# Reading a nanobody interface, swap by swap

The target is a DUF6455 domain-containing protein from Thalassovita, possibly a single domain of it.

Target sequence: MQNDTPNRRHMELFHHMAEALGVDLEKEILSGRMKLGDLTTSIERCKQCAGPGACRAWLDHARPGLEASTPSYCRNSEMLQIQRVMSHLPQE

Starting nanobody: EVQLVESGGGLVQPGGSLRLSCAASGRGTLIFRRGWFRQAPGKGRELVASIGIFEDGTYYPDSVEGRFTISRDNAKRMVYLQMNSLRAEDTAVYYCAADTSIDGRGDYDYWGQGTQVTVSS

This is the structural model for those sequences.
Amino acid sequence: MQNDTPNRRHMELFHHMAEALGVDLEKEILSGRMKLGDLTTSIERCKQCAGPGACRAWLDHARPGLEASTPSYCRNSEMLQIQRVMSHLPQE
Amino acid sequence: EVQLVESGGGLVQPGGSLRLSCAASGRGTLIFRRGWFRQAPGKGRELVASIGIFEDGTYYPDSVEGRFTISRDNAKRMVYLQMNSLRAEDTAVYYCAADTSIDGRGDYDYWGQGTQVTVSS
């Protein structure tokens, strides 16, 4: 990977979006429910998004852990909803 | 942005033990690896333990292997360094550092202020 700046920016946006929906990425990774490949795929989806500015603006007003869904343009919406369901399974 | 705060340093006799703690705070930044470094006067910083967030395990150099153990408490976002069988040469300022780079190059980009460990009789 020749340029780390886009990966860092989109990782930060994705991480912040996960937090808004109540998904603790660190916890999901440490539990094994989220693999490195899942994370890199999600970042690639985020890099293909046409609206990183709109995403940041939405995130600036989001309530951590309290948002029911992503904005409509988020390409990680389905993945994050699945991950949130998995995160609420107490035996995991 | 990540903030790291070390604690648990102090004065201990040779053969003694100390446990260092590293608290991480900050939003929107995932820490992929935490490391403990030490720096004795007049020397460069030396990595003495690290722990990754994926199943890539722990690392120790030969100088501390078997004596130091790195561990984490995920609920508290804490990383610990248990130091046993301490020797005079372990005397140093110990720093917690975080690598927030997903590619795992070992580029620690966030650092604590350090905690002094002194091993003296």

All structures and outcomes here are computed predictions, with no experimental check. Residues are numbered sequentially along each chain, not by an antibody scheme.

The nanobody starts against a mostly helical surface. In CDR1, its Leu30 rests on target Met11 and Glu26, and its Phe32 on target Leu39. CDR2 covers target Ile29, Leu30 and Leu36, while Asp109 in CDR3 forms a salt bridge with target Arg8. Every swap changes the binder, and each mutant is built from and compared with the best design so far.

## Arg34Lys/Asp103Asn/Asp109Glu

Arg34 in CDR1 grazes target Glu26. In CDR3, Asp103 sits near the like-charged target Asp4, and Asp109 pairs with target Arg8. What do three conservative swaps do?

Result: The mutant ranks worse. Glu109 keeps the salt bridge, but Lys34 and Asn103 make no lasting contact. Binder Ile53 leaves target Ile29 and Leu30, which may outweigh packing gained elsewhere.

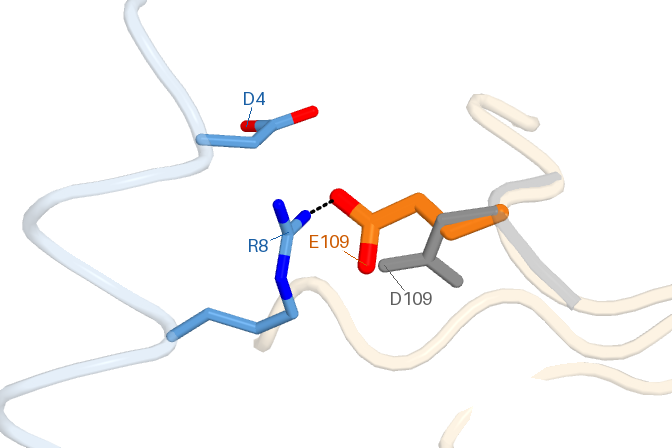
Asp109Glu near target Asp4 and Arg8, with the old binder laid onto the new pose (old side chain gray, new orange, target residues blue). Dashes in these pictures mark polar contacts in a single prediction; a bond that most other predictions lack is treated as absent in the text.

## Thr29Asn/Leu30Arg/Asp109Glu

The CDR1 backbone at Thr29 and Leu30 hydrogen-bonds to target His15, and Asp109 pairs with target Arg8. How does a more polar loop fare?

Result: It ranks far worse, with no reliable placement on the target. Putting a charge against target Met11 is a plausible cause, though no swap is isolated.

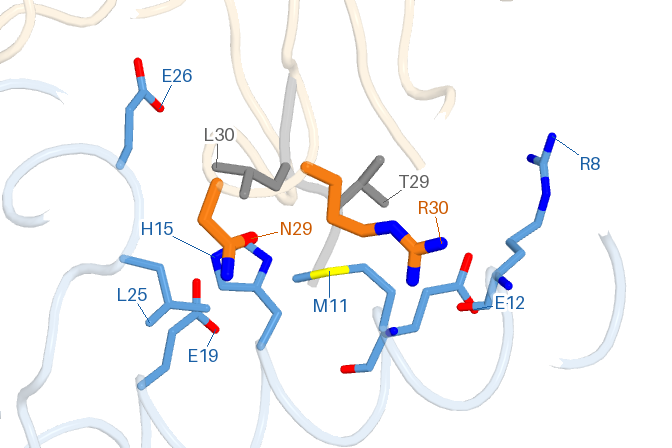
Leu30Arg and Thr29Asn laid onto the earlier pose, near target Met11, His15 and Glu26.

## Phe54Trp/Asp103His

Phe54 in CDR2 lies against target Ile29 and Leu36, and Asp103 is near target Asp4. What follows from a larger ring and one less acid?

Result: The pair is predicted to strengthen binding and becomes the best design so far. Trp54 extends to target Lys35 and Leu39, while His103 brushes target Leu36. Broader packing, relief of charge repulsion, or both could be responsible.

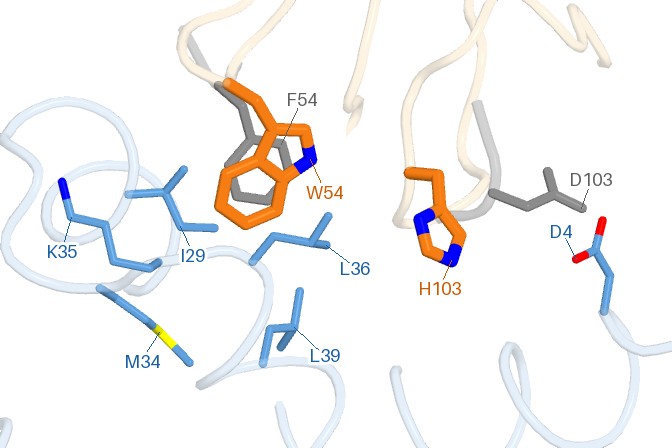
Phe54Trp and Asp103His with target Asp4, Ile29, Lys35, Leu36 and Leu39.

## Leu30Asn

Binder Leu30 now nestles against target His15, Leu25 and Glu26. Can a polar side chain of similar size take its place?

Result: The predicted effect is strongly negative, and no dependable pose emerges. This lone swap suggests that the site needs leucine's nonpolar surface.

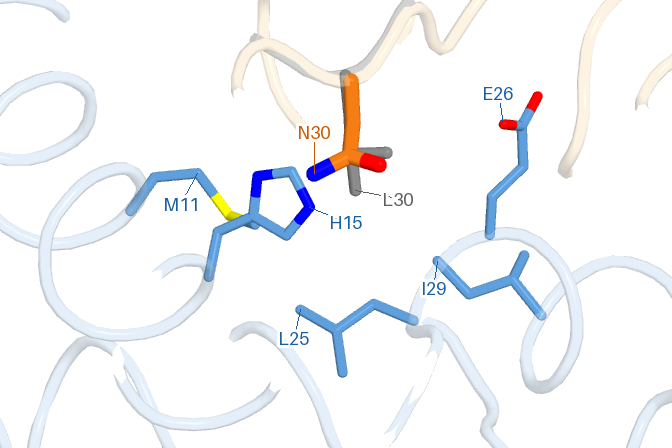
Leu30Asn laid onto the earlier pose, near target His15, Leu25 and Glu26.

## Leu30Tyr/Ile53Tyr/Thr100Asn

Binder Leu30 touches target His15, Leu25 and Glu26, and Ile53 in CDR2 touches target Ile29 and Leu30. Thr100 in CDR3 hydrogen-bonds to target Arg8. How do two rings and an amide suit these sites?

Result: The mutant is expected to be a much weaker binder and cannot be placed with confidence. The tyrosines may be too bulky, but Asn100 could also contribute.

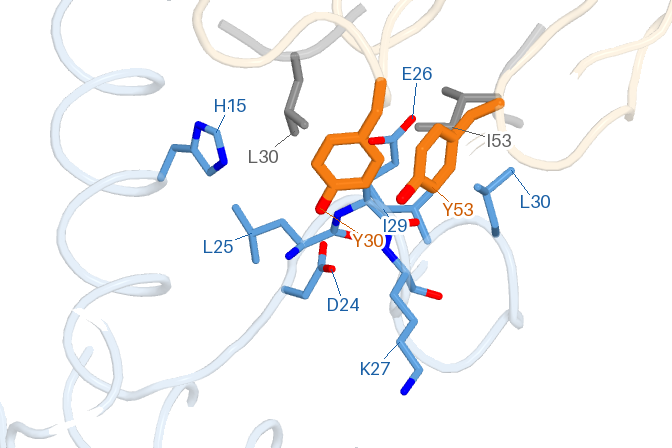
Leu30Tyr and Ile53Tyr laid onto the earlier pose, near target His15, Leu25, Ile29 and Leu30.

## Gly28Pro/Gly52Glu/Ser101Glu

The backbone of Gly28 in CDR1 bonds to target His15, Gly52 in CDR2 has no stable partner, and Ser101 in CDR3 hydrogen-bonds to target Asp4. What happens with a proline and two acids?

Result: This mutant ranks better and is carried forward. The pose shifts, and Glu101 hydrogen-bonds to target Thr5 and Asn7 while lying against Asn7 and Arg8. Pro28 only skims the target and Glu52 finds no partner, but binder Arg27 gains salt bridges to target Asp24 and Glu26. Glu101's polar contacts offer one explanation, though the swaps share the credit.

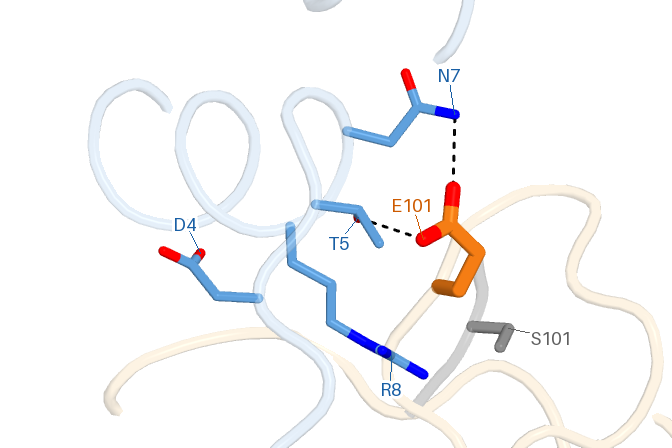
Ser101Glu with target Asp4, Thr5, Asn7 and Arg8.

## Thr100Val

Thr100 hydrogen-bonds to target Arg8. Valine has nearly the same shape, with a methyl replacing the hydroxyl. Does that matter?

Result: The swap is expected to hurt greatly. Val100 only grazes target Arg8 and Met11, and binder Arg27 loses its salt bridges. The hydroxyl probably helps hold the pose.

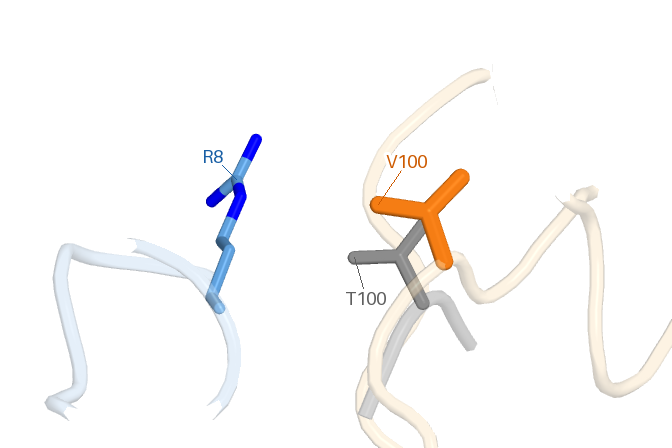
Thr100Val beside target Arg8.

## Trp54Phe

In the shifted pose, Trp54 covers target Glu26, Ile29, Leu30 and Leu36. How does the original phenylalanine compare?

Result: The predicted effect is positive, making this the best design so far. Phe54 touches the same residues, and binder Thr29 settles against target Glu12. The smaller ring may fit this pose more comfortably, but the contacts do not clearly explain the gain.

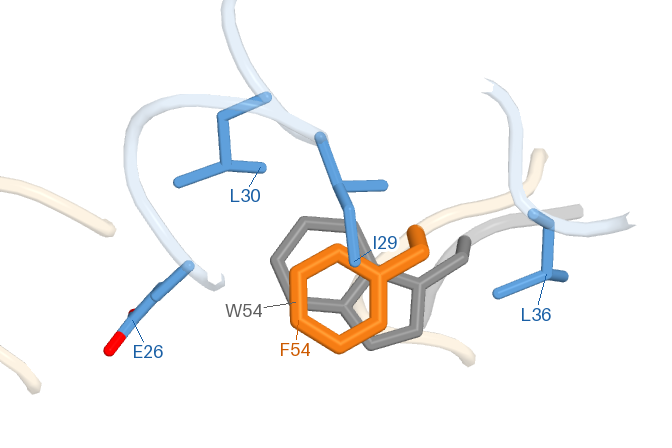
Trp54Phe with target Glu26, Ile29, Leu30 and Leu36.

## Pro28Leu/Tyr108Phe/Asp109Pro

Pro28 skims target Glu12 and His15. In CDR3, Tyr108 brushes target Asn3, and Asp109 pairs with target Arg8. What does a more nonpolar set bring?

Result: It ranks far worse. Leu28 gains contact with target His15 and His16, but Phe108 and Pro109 have no lasting partners. Losing the Arg8 salt bridge may cost more than the new packing returns.

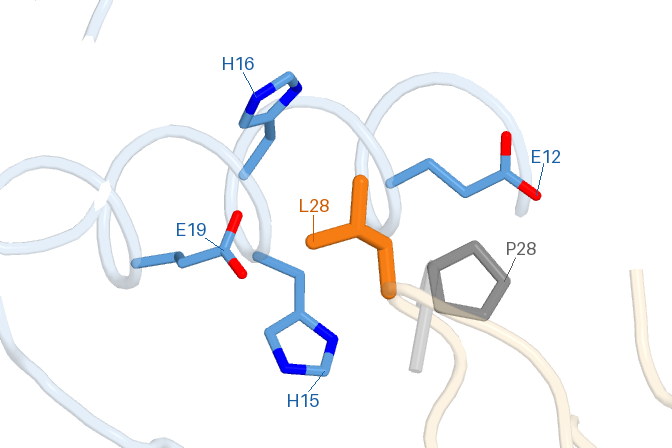
Pro28Leu with target Glu12, His15, His16 and Glu19.

## Phe32Ser/Asp109Trp/Tyr110Glu

Phe32 sits against target Met11, Leu36 and Leu39, Asp109 pairs with target Arg8, and Tyr110 in CDR3 has no regular contact. What if rings and charges are redistributed?

Result: The swaps are predicted to weaken binding sharply, leaving no trustworthy pose. Removing both a hydrophobic ring and a salt bridge is the likely trouble.

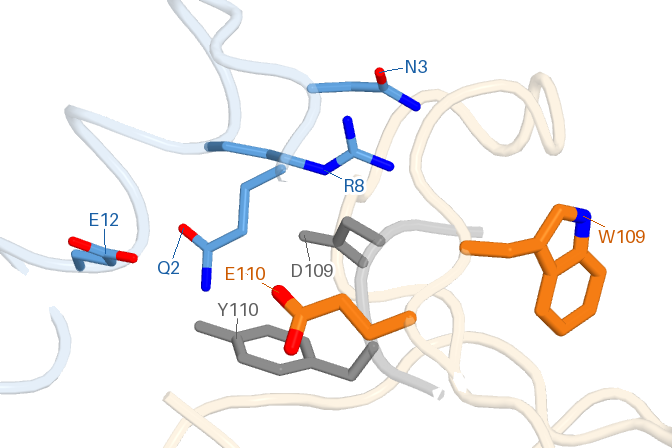
Asp109Trp and Tyr110Glu laid onto the earlier pose, near target Asn3, Arg8 and Glu12.

## Arg27Ala/Asp109His/Tyr110Gln

Arg27 in CDR1 forms a salt bridge with target Glu26, as Asp109 does with target Arg8. Tyr110 remains unengaged. How do largely neutral replacements fare?

Result: A much weaker binder is expected. Ala27 and Gln110 make no persistent contact, and His109 hydrogen-bonds to target Arg8. Binder Glu101 gains a bridge to that arginine as Asp99 loses one, so the net loss of charge pairing may be to blame.

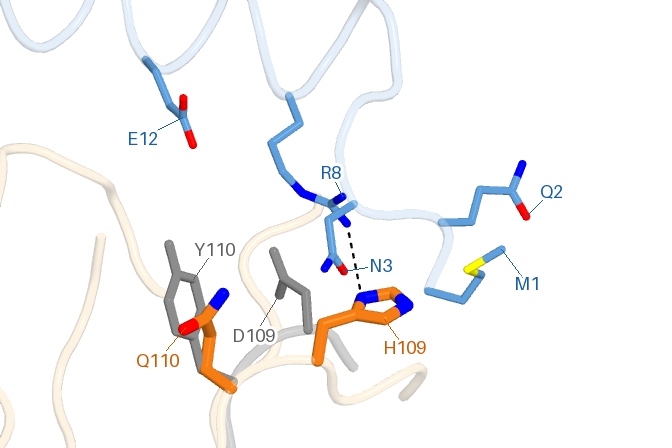
Asp109His and Tyr110Gln near target Asn3, Arg8 and Glu12.

## Leu30Asn/Tyr110Trp

Binder Leu30 is now surrounded by target Met11, His15, Leu25 and Glu26, while Tyr110 has no fixed partner. What does asparagine do in this pose, alongside a larger ring?

Result: The mutant ranks far worse and has no reliable pose. This echoes Leu30Asn alone and says little about Trp110.

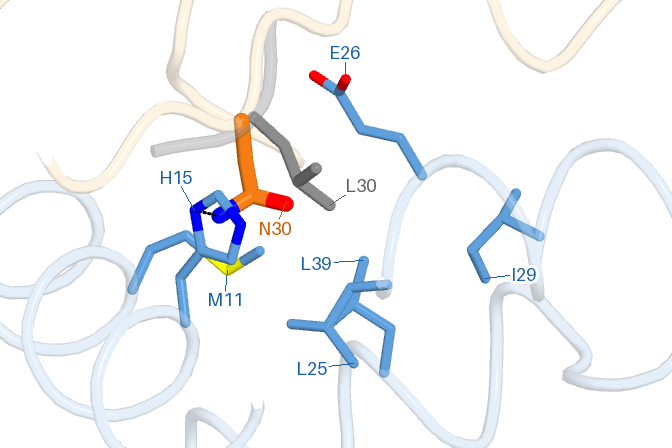
Leu30Asn near target Met11, His15, Leu25 and Glu26.

## Glu101Arg

Glu101 hydrogen-bonds to target Thr5 and Asn7 and lies against target Arg8. What does reversing its charge do?

Result: The predicted effect is strongly negative. Arg101 loses those hydrogen bonds and sits near target Arg8, which also loses its bridge to binder Asp99. Repulsion between the arginines is a likely cause.

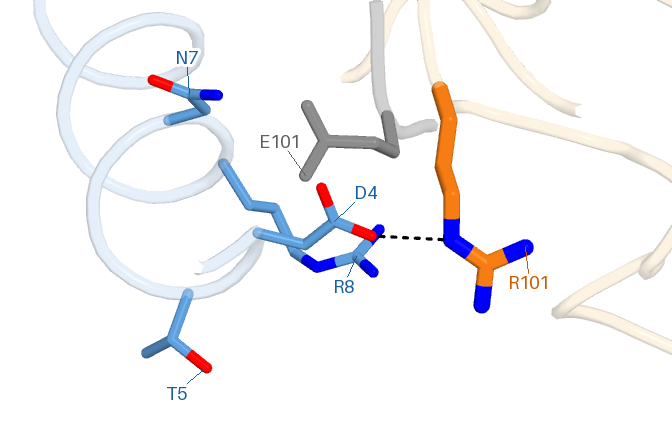
Glu101Arg with target Asp4, Thr5, Asn7 and Arg8.

## Phe54Leu/Tyr110Ile

Phe54 covers target Glu26, Ile29, Leu30 and Leu36, and Tyr110 has no consistent contact. Can aliphatic side chains stand in for the rings?

Result: The pair is expected to hurt badly, and the binder's placement becomes uncertain. Leucine may cover too little of the patch, although Ile110 could also disturb CDR3.

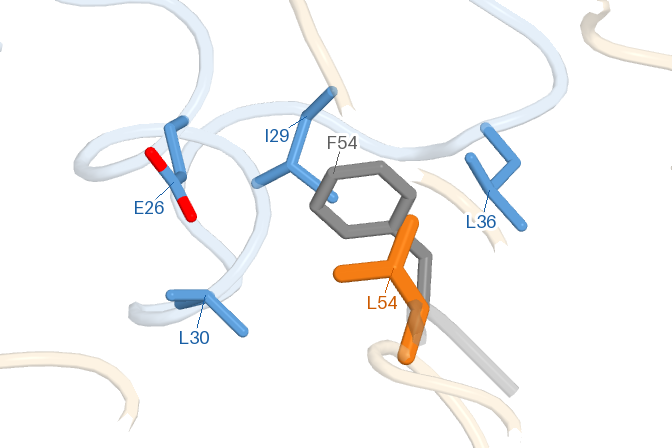
Phe54Leu near target Glu26, Ile29, Leu30 and Leu36.

## Asp109Ser

Asp109 both rests on target Arg8 and pairs with its charge. How does a small neutral side chain compare?

Result: The mutant ranks worse. Ser109 hydrogen-bonds to target Gln2 instead, and binder Asp99 also loses its bridge to Arg8. This single swap suggests that the acid supports the surrounding polar network.

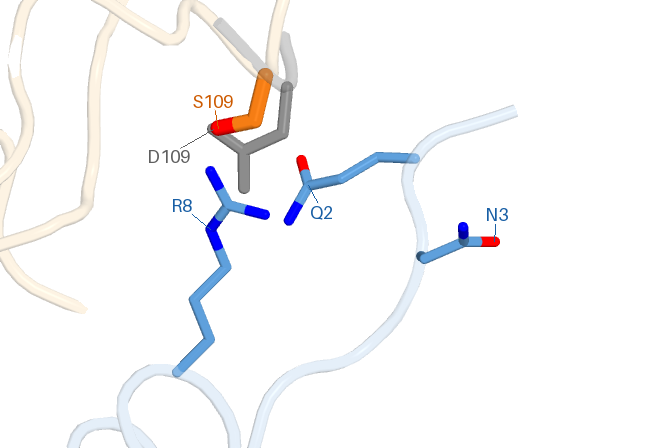
Asp109Ser with target Gln2, Asn3 and Arg8.

## Thr100Arg

Thr100 hydrogen-bonds to target Arg8, with target Glu12 nearby. What does a long, basic side chain do here?

Result: It is predicted to weaken binding greatly. Arg100 bridges to target Glu12 and bonds to the backbone of target Asn3, but presses against the like-charged Arg8. Repulsion and bulk probably outweigh the new bonds.

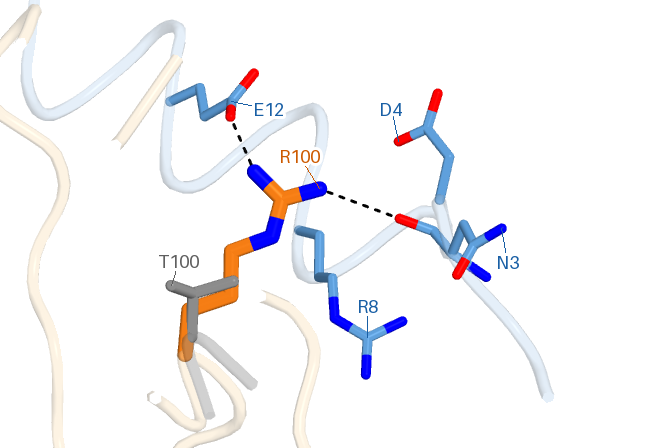
Thr100Arg with target Asn3, Asp4, Arg8 and Glu12.

## Thr100Glu/Tyr108Val

Thr100 bonds to target Arg8, and Tyr108 brushes target Asn3. What about an acid at the first site and a smaller side chain at the second?

Result: This mutant ranks far worse. Glu100 forms a salt bridge with target Arg8, but binder Asp99 loses its own, Glu101 lets go of its bond to target Asn7, and Val108 has no steady partner. Another acid may crowd the network, though Val108 could share the blame.

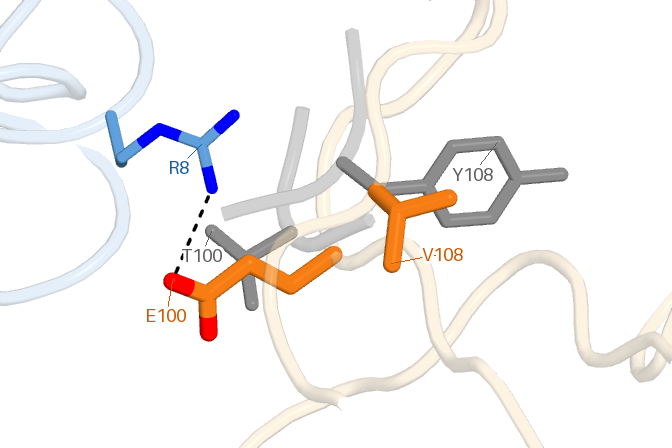
Thr100Glu and Tyr108Val with target Arg8.

## What this target wants

The best design overall is the Trp54Phe mutant, which differs from the start by Gly28Pro/Gly52Glu/Ser101Glu/Asp103His. It ranks far better than the start, and its predicted interface is moderately confident.

Final nanobody: EVQLVESGGGLVQPGGSLRLSCAASGRPTLIFRRGWFRQAPGKGRELVASIEIFEDGTYYPDSVEGRFTISRDNAKRMVYLQMNSLRAEDTAVYYCAADTEIHGRGDYDYWGQGTQVTVSS

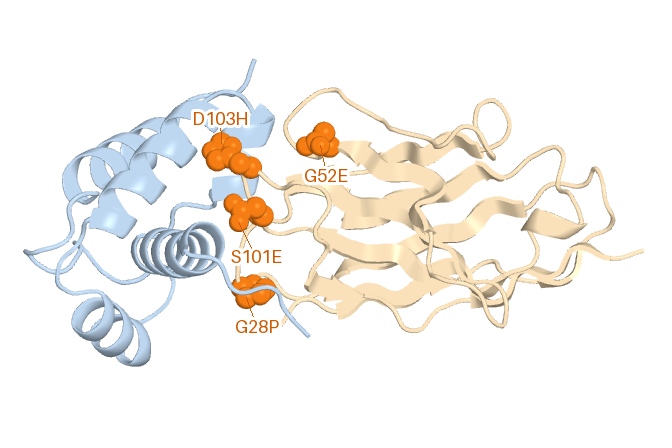
The final complex, with the target pale blue, the binder pale orange and side chains that differ from the start as orange spheres.

The predictions favor nonpolar side chains over the target's hydrophobic face. Binder Leu30 lies against target Met11 and Leu25, Phe32 against Met11, Leu36 and Leu39, and Ile102 against Leu39 and Ile43. Binder position 54 appears to want an aromatic ring over target Ile29, Leu30 and Leu36, preferably phenylalanine in the final pose.

Around target Arg8, they favor the binder's acidic Asp99, Glu101 and Asp109, with a small hydroxyl-bearing threonine at 100. Binder Arg27 adds a salt bridge to target Glu26. The support is most direct for binder positions 30, 54, 100, 101 and 109, where swaps were tried alone.

The predictions argue against a polar residue at binder position 30, arginine at 100 or 101, and removing the hydroxyl at 100 or the acid at 109. A new contact is a poor trade when it unsettles the network already around target Arg8.